The starting design was a 112-residue nanobody (VHH) set against a DUF4189 domain-containing protein from an unclassified Shimia. Everything said here about structure and binding comes from computational prediction rather than measurement. Residues are numbered sequentially along each chain, not by an antibody scheme.

Target sequence: MRFIKPMLGLILLVQASASRAGDCGYEACWGAVAIGPNGAWGYSHSQQSESEARLSVRSACEDDCNVIETFYNACGVLAEASNGGWGFGTADTTARAAETALEYCDGYGSNCEVRVWVCSK

Starting nanobody: EVQLVESGGGLVQAGGSLRLSCVASGITISNSFMAWYRQPPGNERDWVATISDDETDYADSVKGRFTVSRDNAKNTLYLQMNSLEPEDTATYYCWDFNKRIWGQGTLVTVSS

The nanobody lay across a helix and a neighbouring strand of the target. Its F33, in CDR1, rested on target A98, V114 and W117. In CDR2, S52 hydrogen-bonded to target W117, E55 to the backbone of R20, and T50 and D57 to T94. In CDR3, F97 covered target A95, A98 and L102, N98 bonded to the V114 backbone, and R100 formed a salt bridge with D106. From the framework, W47 lay against target T93 and A95, and Y37 bonded to E99. Each step was compared with the best design so far, called the reference.

The first step introduced T56→N/D57→Y/R100→L, and predicted binding was greatly weakened. No reliable pose emerged. In CDR2, T56 had made no lasting contact, but D57 had bonded to both the side chain and backbone of target T94. Leucine in CDR3 could reproduce neither R100's salt bridge nor its hydrogen bond to the target's C112 backbone, so polar anchors were probably lost in both loops.

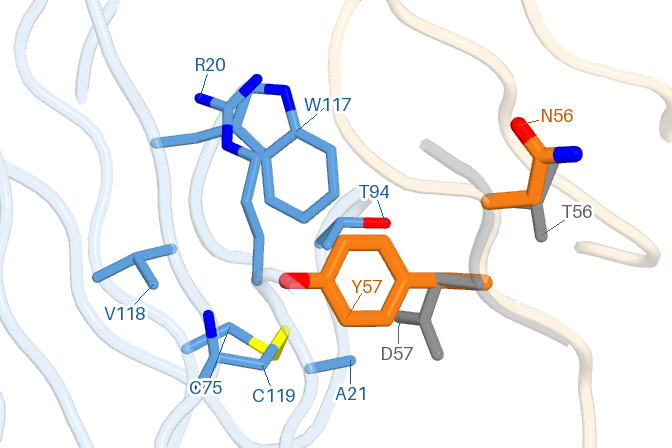
D57→Y and T56→N near target T94, W117 and C119, with the variant laid onto the earlier pose (old side chains gray, new ones orange, target residues blue). Dashes in these pictures mark polar contacts in a single prediction; a bond that most other predictions lack is treated as absent in the text.

According to the prediction, D57→E/F97→Y made the binder worse at holding the target. The longer E57 kept the bonds to target T94 and reached C119 and K121, forming a salt bridge with the latter, while Y97 covered the same helix residues as F97. Framework Y37, however, lost its bond to target E99. The added hydroxyl may have suited the nonpolar helix face poorly, although neither replacement was tested alone.

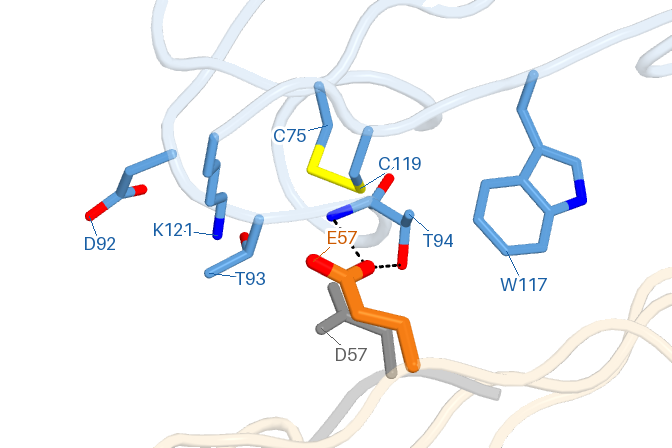
D57→E beside target T94, C119 and K121.

With T28→I/N31→T/D53→G, the modelled hold on the target was essentially unchanged. The CDR1 positions had no stable contact before or after, and glycine in CDR2 removed only a glancing approach to target R20. These side chains seemed to contribute little in this pose, and the reference was kept.

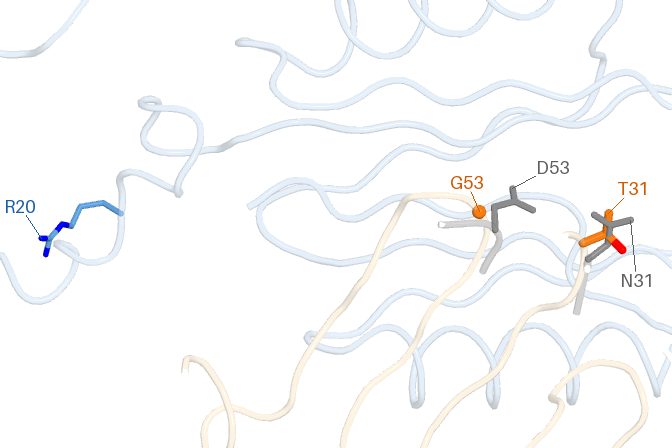
D53→G and N31→T, with target R20.

The F97→W/N98→A variant, altered in CDR3, was modelled as a much weaker binder. Tryptophan kept the helix contacts and extended to target V114, but alanine could not supply asparagine's hydrogen bond to the V114 backbone and only grazed C112 and E113. Binder Y37 again lost its bond. The extra nonpolar surface apparently did not make up for these polar losses.

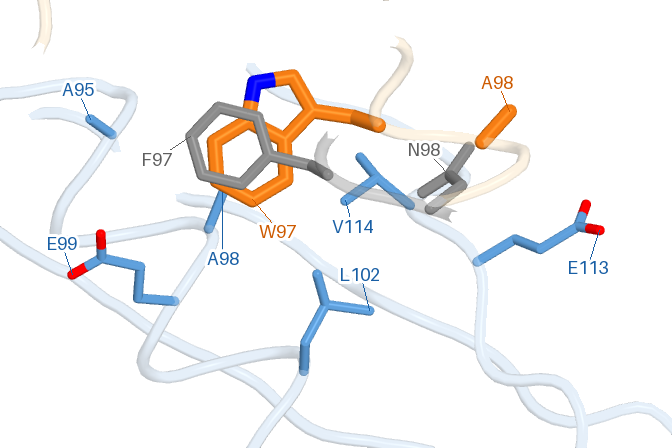
F97→W and N98→A among target A95, L102, E113 and V114.

When S52→I/D53→E/N98→Q was introduced, predicted binding fell sharply. In CDR2, isoleucine still touched target W117 but had no hydroxyl to bond with it, and E53 found no partner. Glutamine, one methylene longer than N98, stayed against target E113 but missed the V114 backbone, suggesting that reach mattered there. Binder F33 also left target W117, and D57 lost its bond to the T94 backbone.

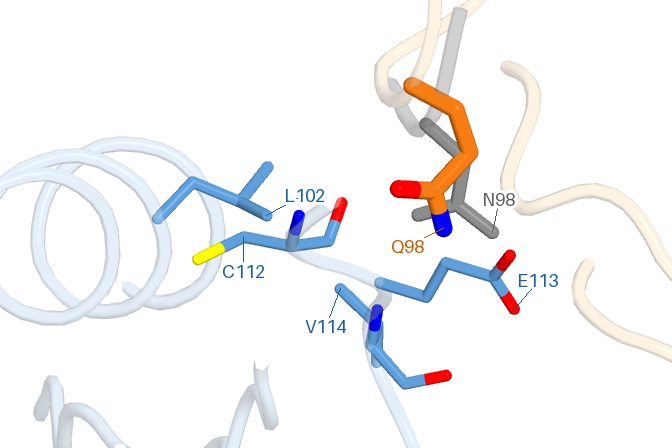
N98→Q beside target E113 and V114.

F33→W/D57→E/F97→Y was predicted to make the binder far worse at holding the target. The complex could not be placed with confidence. The step repeated the pair from the second step and added a larger ring in CDR1, where F33 had fitted against target A98, V114 and W117. Crowding was a plausible cause of the further decline.

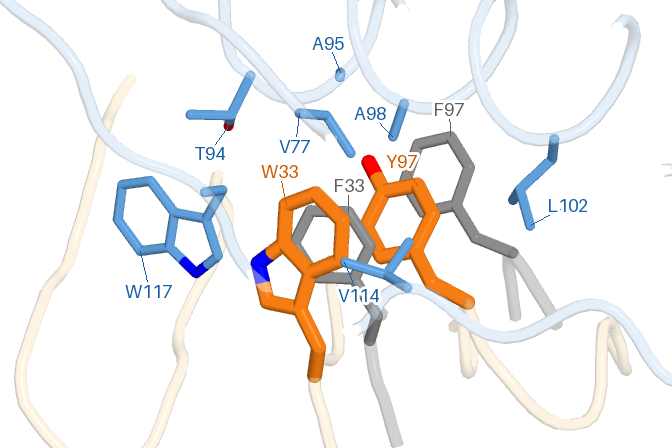
F33→W and F97→Y near target A98, L102, V114 and W117.

With S52→W/E55→L, both in CDR2, the predicted hold tightened. Serine's bond to target W117 and glutamate's bond to the R20 backbone gave way to broad nonpolar contact: W52 lay against target W41, Y43, V116 and W117, and L55 against Y43, W117 and V118. Binder D57 also reached W117. Covering this aromatic patch seemingly outweighed the lost hydrogen bonds, including that of binder Y37, and the variant became the reference.

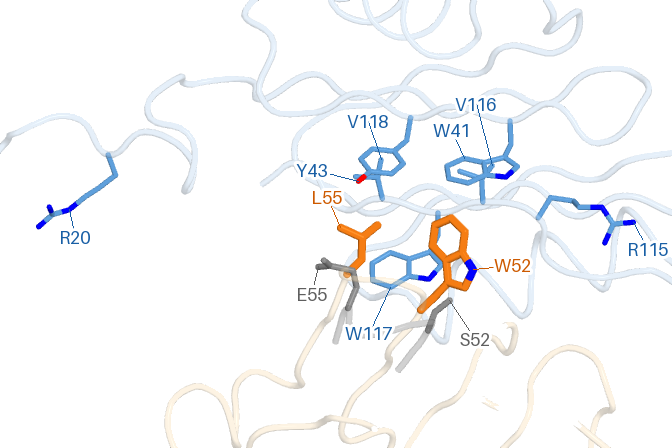
S52→W and E55→L with target W41, Y43 and W117.

The T28→D/W52→G/L55→F variant appeared no different as a binder in the model. Position 28 remained clear of the target, and F55 met the same residues as leucine. Glycine gave up the tryptophan's packing and only brushed target W117, yet no overall penalty appeared. The contacts did not explain this, but the large ring was evidently dispensable in this combination. The reference stayed as it was.

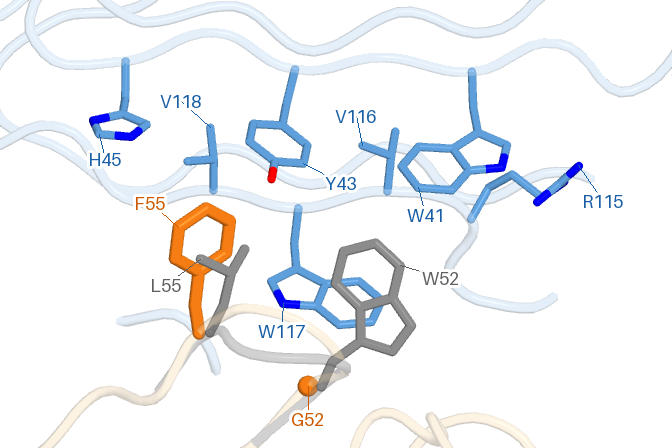
L55→F and W52→G near target Y43, W117 and V118.

When F33→H/N98→M/R100→M was introduced, computed binding was severely weakened. No dependable pose was found. Histidine put a more polar ring where F33 had lain along target V114 to W117, and the methionines removed the CDR3 groups that had bonded to target V114, C112 and D106. Any of these could have contributed.

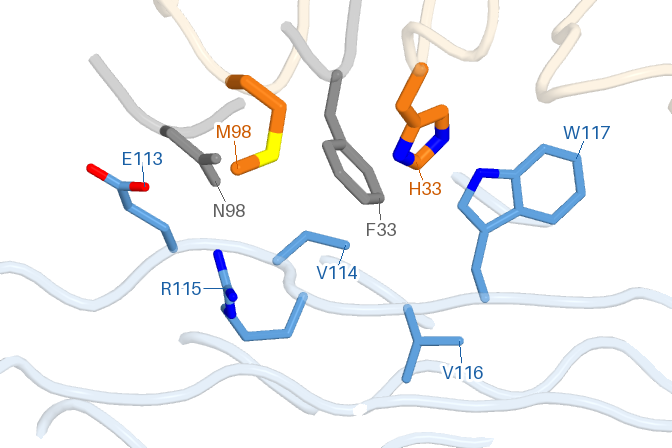
F33→H and N98→M along target E113 to W117.

According to the prediction, F33→V/W52→F/L55→Y left the binder much less able to hold the target. Of their earlier partners on the target, V33 kept only V114 and F52 only W117. Y55 gained a hydrogen bond to target Y43 but lost V118. Coverage of the strand thinned from CDR1 and CDR2 together, probably by more than the new bond could offset.

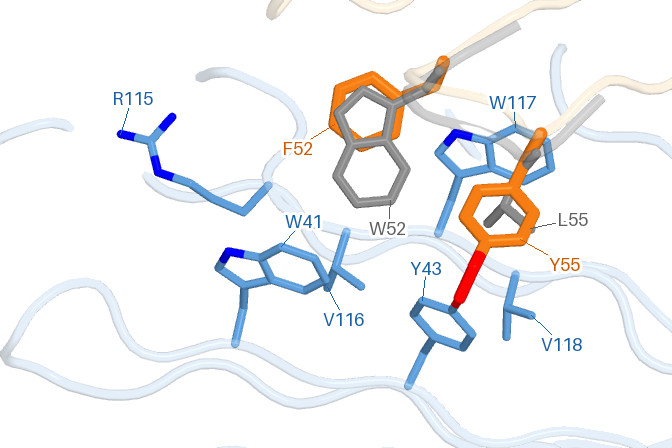
W52→F and L55→Y near target Y43, V116 and W117.

With F33→L/L55→N/R100→Q, the modelled hold loosened greatly. L33 touched only target W117, and the polar N55 left the nonpolar patch altogether. Glutamine preserved R100's contacts with target L102 and C112 but, being neutral, not the salt bridge to D106. Binder W52 and D57 also lost packing, and a new salt bridge from binder K99 to target E113 seemingly did not compensate.

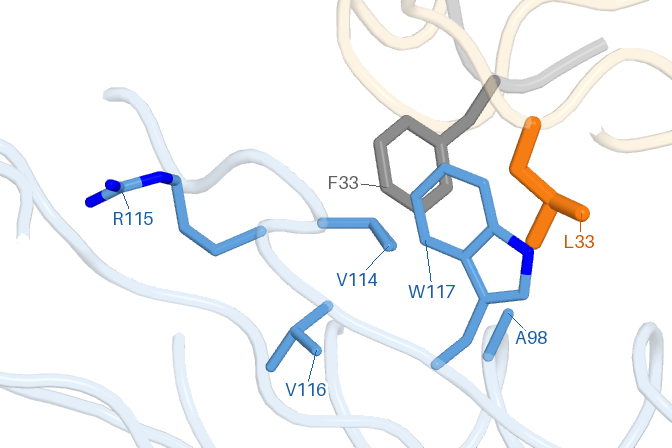
F33→L beside target V114 and W117.

Modelled with the target, the F33→G/W52→V/D57→Y variant was a far weaker binder. Glycine left the target strand almost uncovered, and valine reached only W117. Y57 bonded to the target's C119 backbone but gave up the bonds to T94. Binder F97 gained contact with target W117 while L55 lost it. Reduced packing and the missing T94 anchor were both likely contributors.

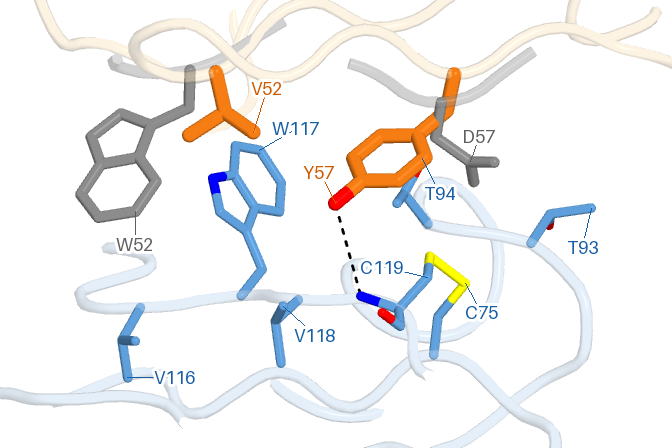
D57→Y and W52→V near target T94, W117 and C119.

On introducing I51→T/D57→N/N98→R, predicted binding dropped steeply. The pose was too uncertain to read. I51, in CDR2, had only skimmed target W117. Asparagine removed the charge of the hydrogen-bond acceptor facing target T94, and arginine was probably too long to bond to the V114 backbone as N98 had.

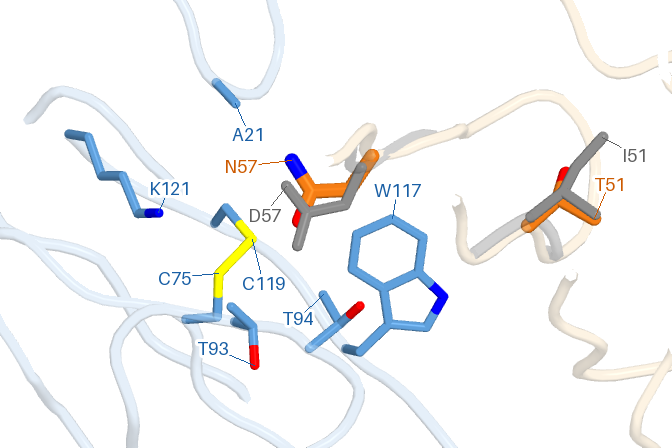
D57→N and I51→T near target T94 and W117.

The prediction for F33→L/W52→G/N98→S was a binder better at holding the target. L33 packed against target V114 and W117, G52 bonded to W117 through its own backbone, and the short S98 preserved the bond to the V114 backbone. Around them, binder L55 moved from target Y43 to C119 and K99 paired with E113, while T50 and D57 lost hydrogen bonds to T94. Smaller side chains may have let the loops settle differently around W117. Since L33 and G52 had each appeared earlier without a gain, the benefit seemed to depend on the combination, which became the reference.

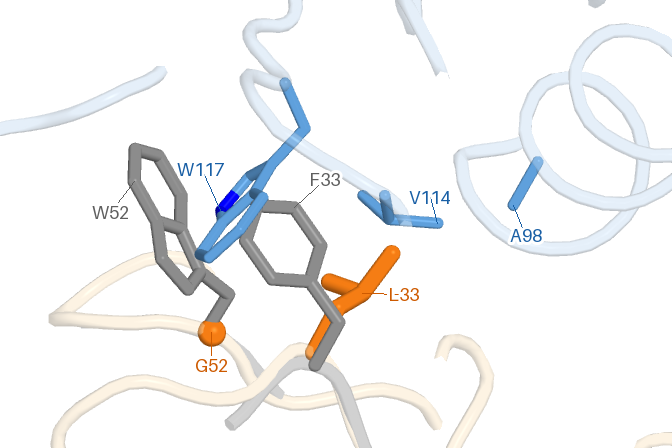
F33→L and W52→G with target A98, V114 and W117, the old binder laid onto the new pose.

With G52→Y/D57→S in CDR2, the computed hold slackened markedly. No trustworthy pose resulted. D57 had by then only grazed target D92, T93 and T94, whereas the G52 backbone bonded directly to W117. A ring at position 52 had been accommodated in the earlier arrangement but may have obstructed this one.

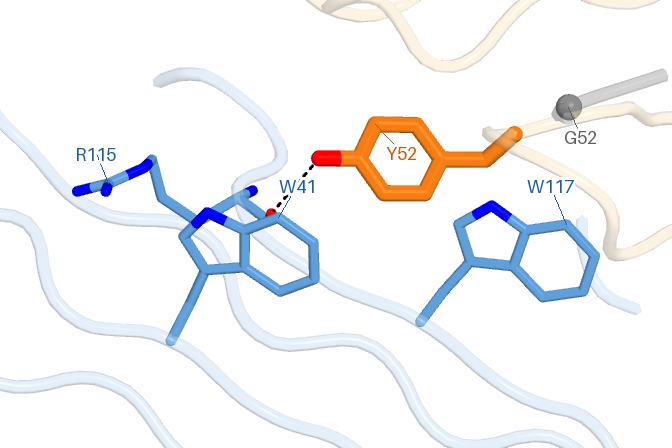
G52→Y near target W41, R115 and W117.

The S32→Y/G52→L/F97→L variant was predicted to be a much poorer binder. It too lacked a credible pose. It added bulk in CDR1 and CDR2 where S32 and G52 had approached target W117, and removed the CDR3 ring covering A95, A98 and L102. Either crowding or lost packing could have been responsible.

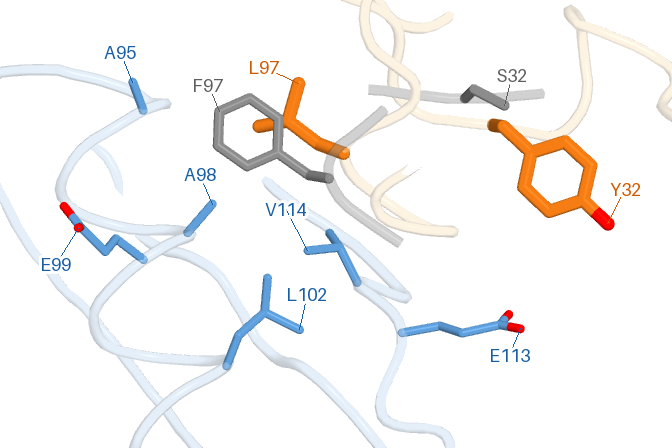
F97→L and S32→Y near target A95, A98, L102 and V114.

When S30→E/D53→G/D57→E was introduced, predicted binding improved. Position 30, in CDR1, made no stable contact either way, and G53 gave up a salt bridge that D53 had come to form with target R20. E57, however, packed against target T93 and T94 and bonded to both the side chain and backbone of T94. Its extra methylene plausibly spanned a gap that aspartate no longer could, although the same replacement had accompanied losses in the starting design. All three replacements passed into the reference.

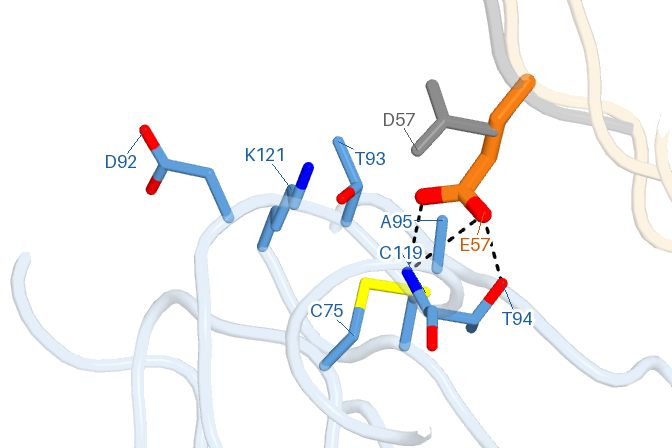
D57→E beside target T93 and T94.

According to the prediction, S32→H/T50→Y/R100→M made the binder far worse at holding the target. Its placement was unresolved. Rings replaced small residues that had just reached the target, S32 of CDR1 at W117 and T50 of CDR2 at T94 and A95, and may not have fitted. Methionine also removed the charge that had paired with target D106.

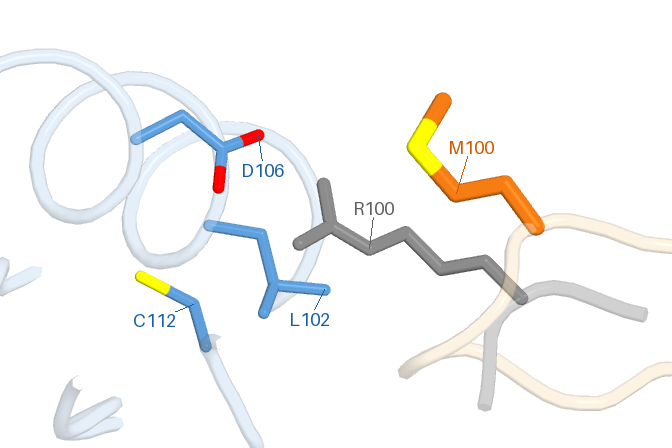
R100→M near target L102, D106 and C112.

With N31→M/S32→M/G52→S, the modelled hold loosened considerably. The CDR1 methionines, like their predecessors, only skimmed target W117, while S52 packed against it and bonded to it in place of the glycine backbone. Binder Y37 regained target E99 and F97 reached V114, but L33 lost V114, D54 its packing on S19, and L55 its contact with R20. Even a small side chain at position 52 may have displaced the surrounding loops, though the methionines could not be excluded.

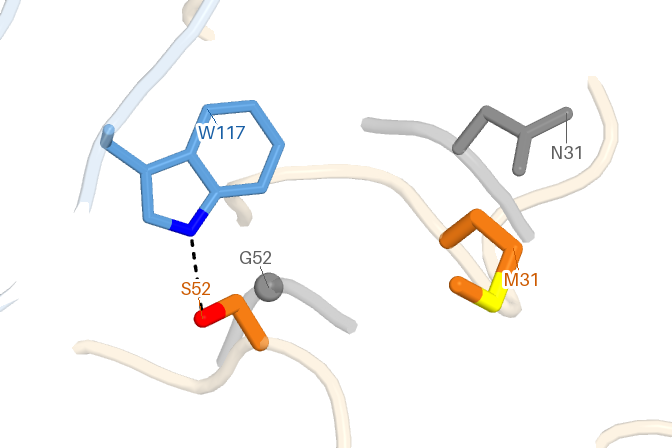
G52→S and N31→M beside target W117.

The best design overall was therefore that of the seventeenth step, differing from the start by S30→E/F33→L/S52→G/D53→G/E55→L/D57→E/N98→S. Its interface was modelled with confidence, and it was predicted to bind far better than the starting nanobody.

Best design: EVQLVESGGGLVQAGGSLRLSCVASGITIENSLMAWYRQPPGNERDWVATIGGDLTEYADSVKGRFTVSRDNAKNTLYLQMNSLEPEDTATYYCWDFSKRIWGQGTLVTVSS

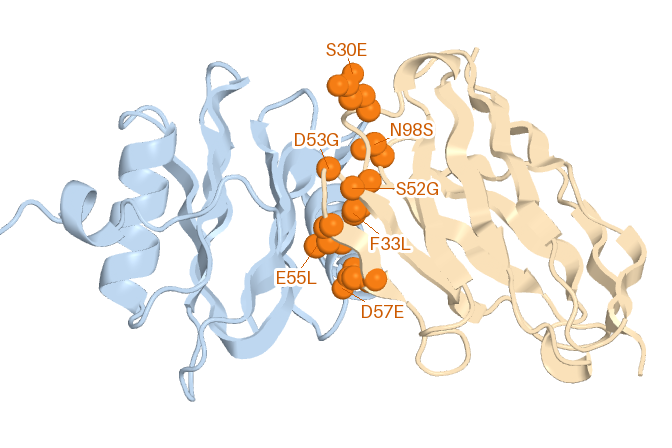
The whole final complex, with the target pale blue, the binder pale orange and the side chains that differ from the start shown as orange spheres.

The predictions favored a binder that combined nonpolar cover of the target's helix and strand with polar anchors of the right length. Binder W47 and F97 covered the helix around target A95, L33 lay on T94, V114 and W117, and L55 on R20, T94 and C119. Position 52 served either as tryptophan spread over the aromatic patch or, in the best design, as glycine offering its backbone to target W117. The favored anchors were an acid at 57 long enough to reach target T94, a short hydrogen-bonding residue at 98 for the V114 backbone, and arginine at 100 for D106 and C112, supported by D54 at target S19 and R20 and by K99 at E113. Although no replacement was tested alone, the predictions argued against neutral residues at 57 or 100, long ones at 98, replacing F97, and adding bulk at 32, 50 or 52 once the glycine backbone had engaged target W117.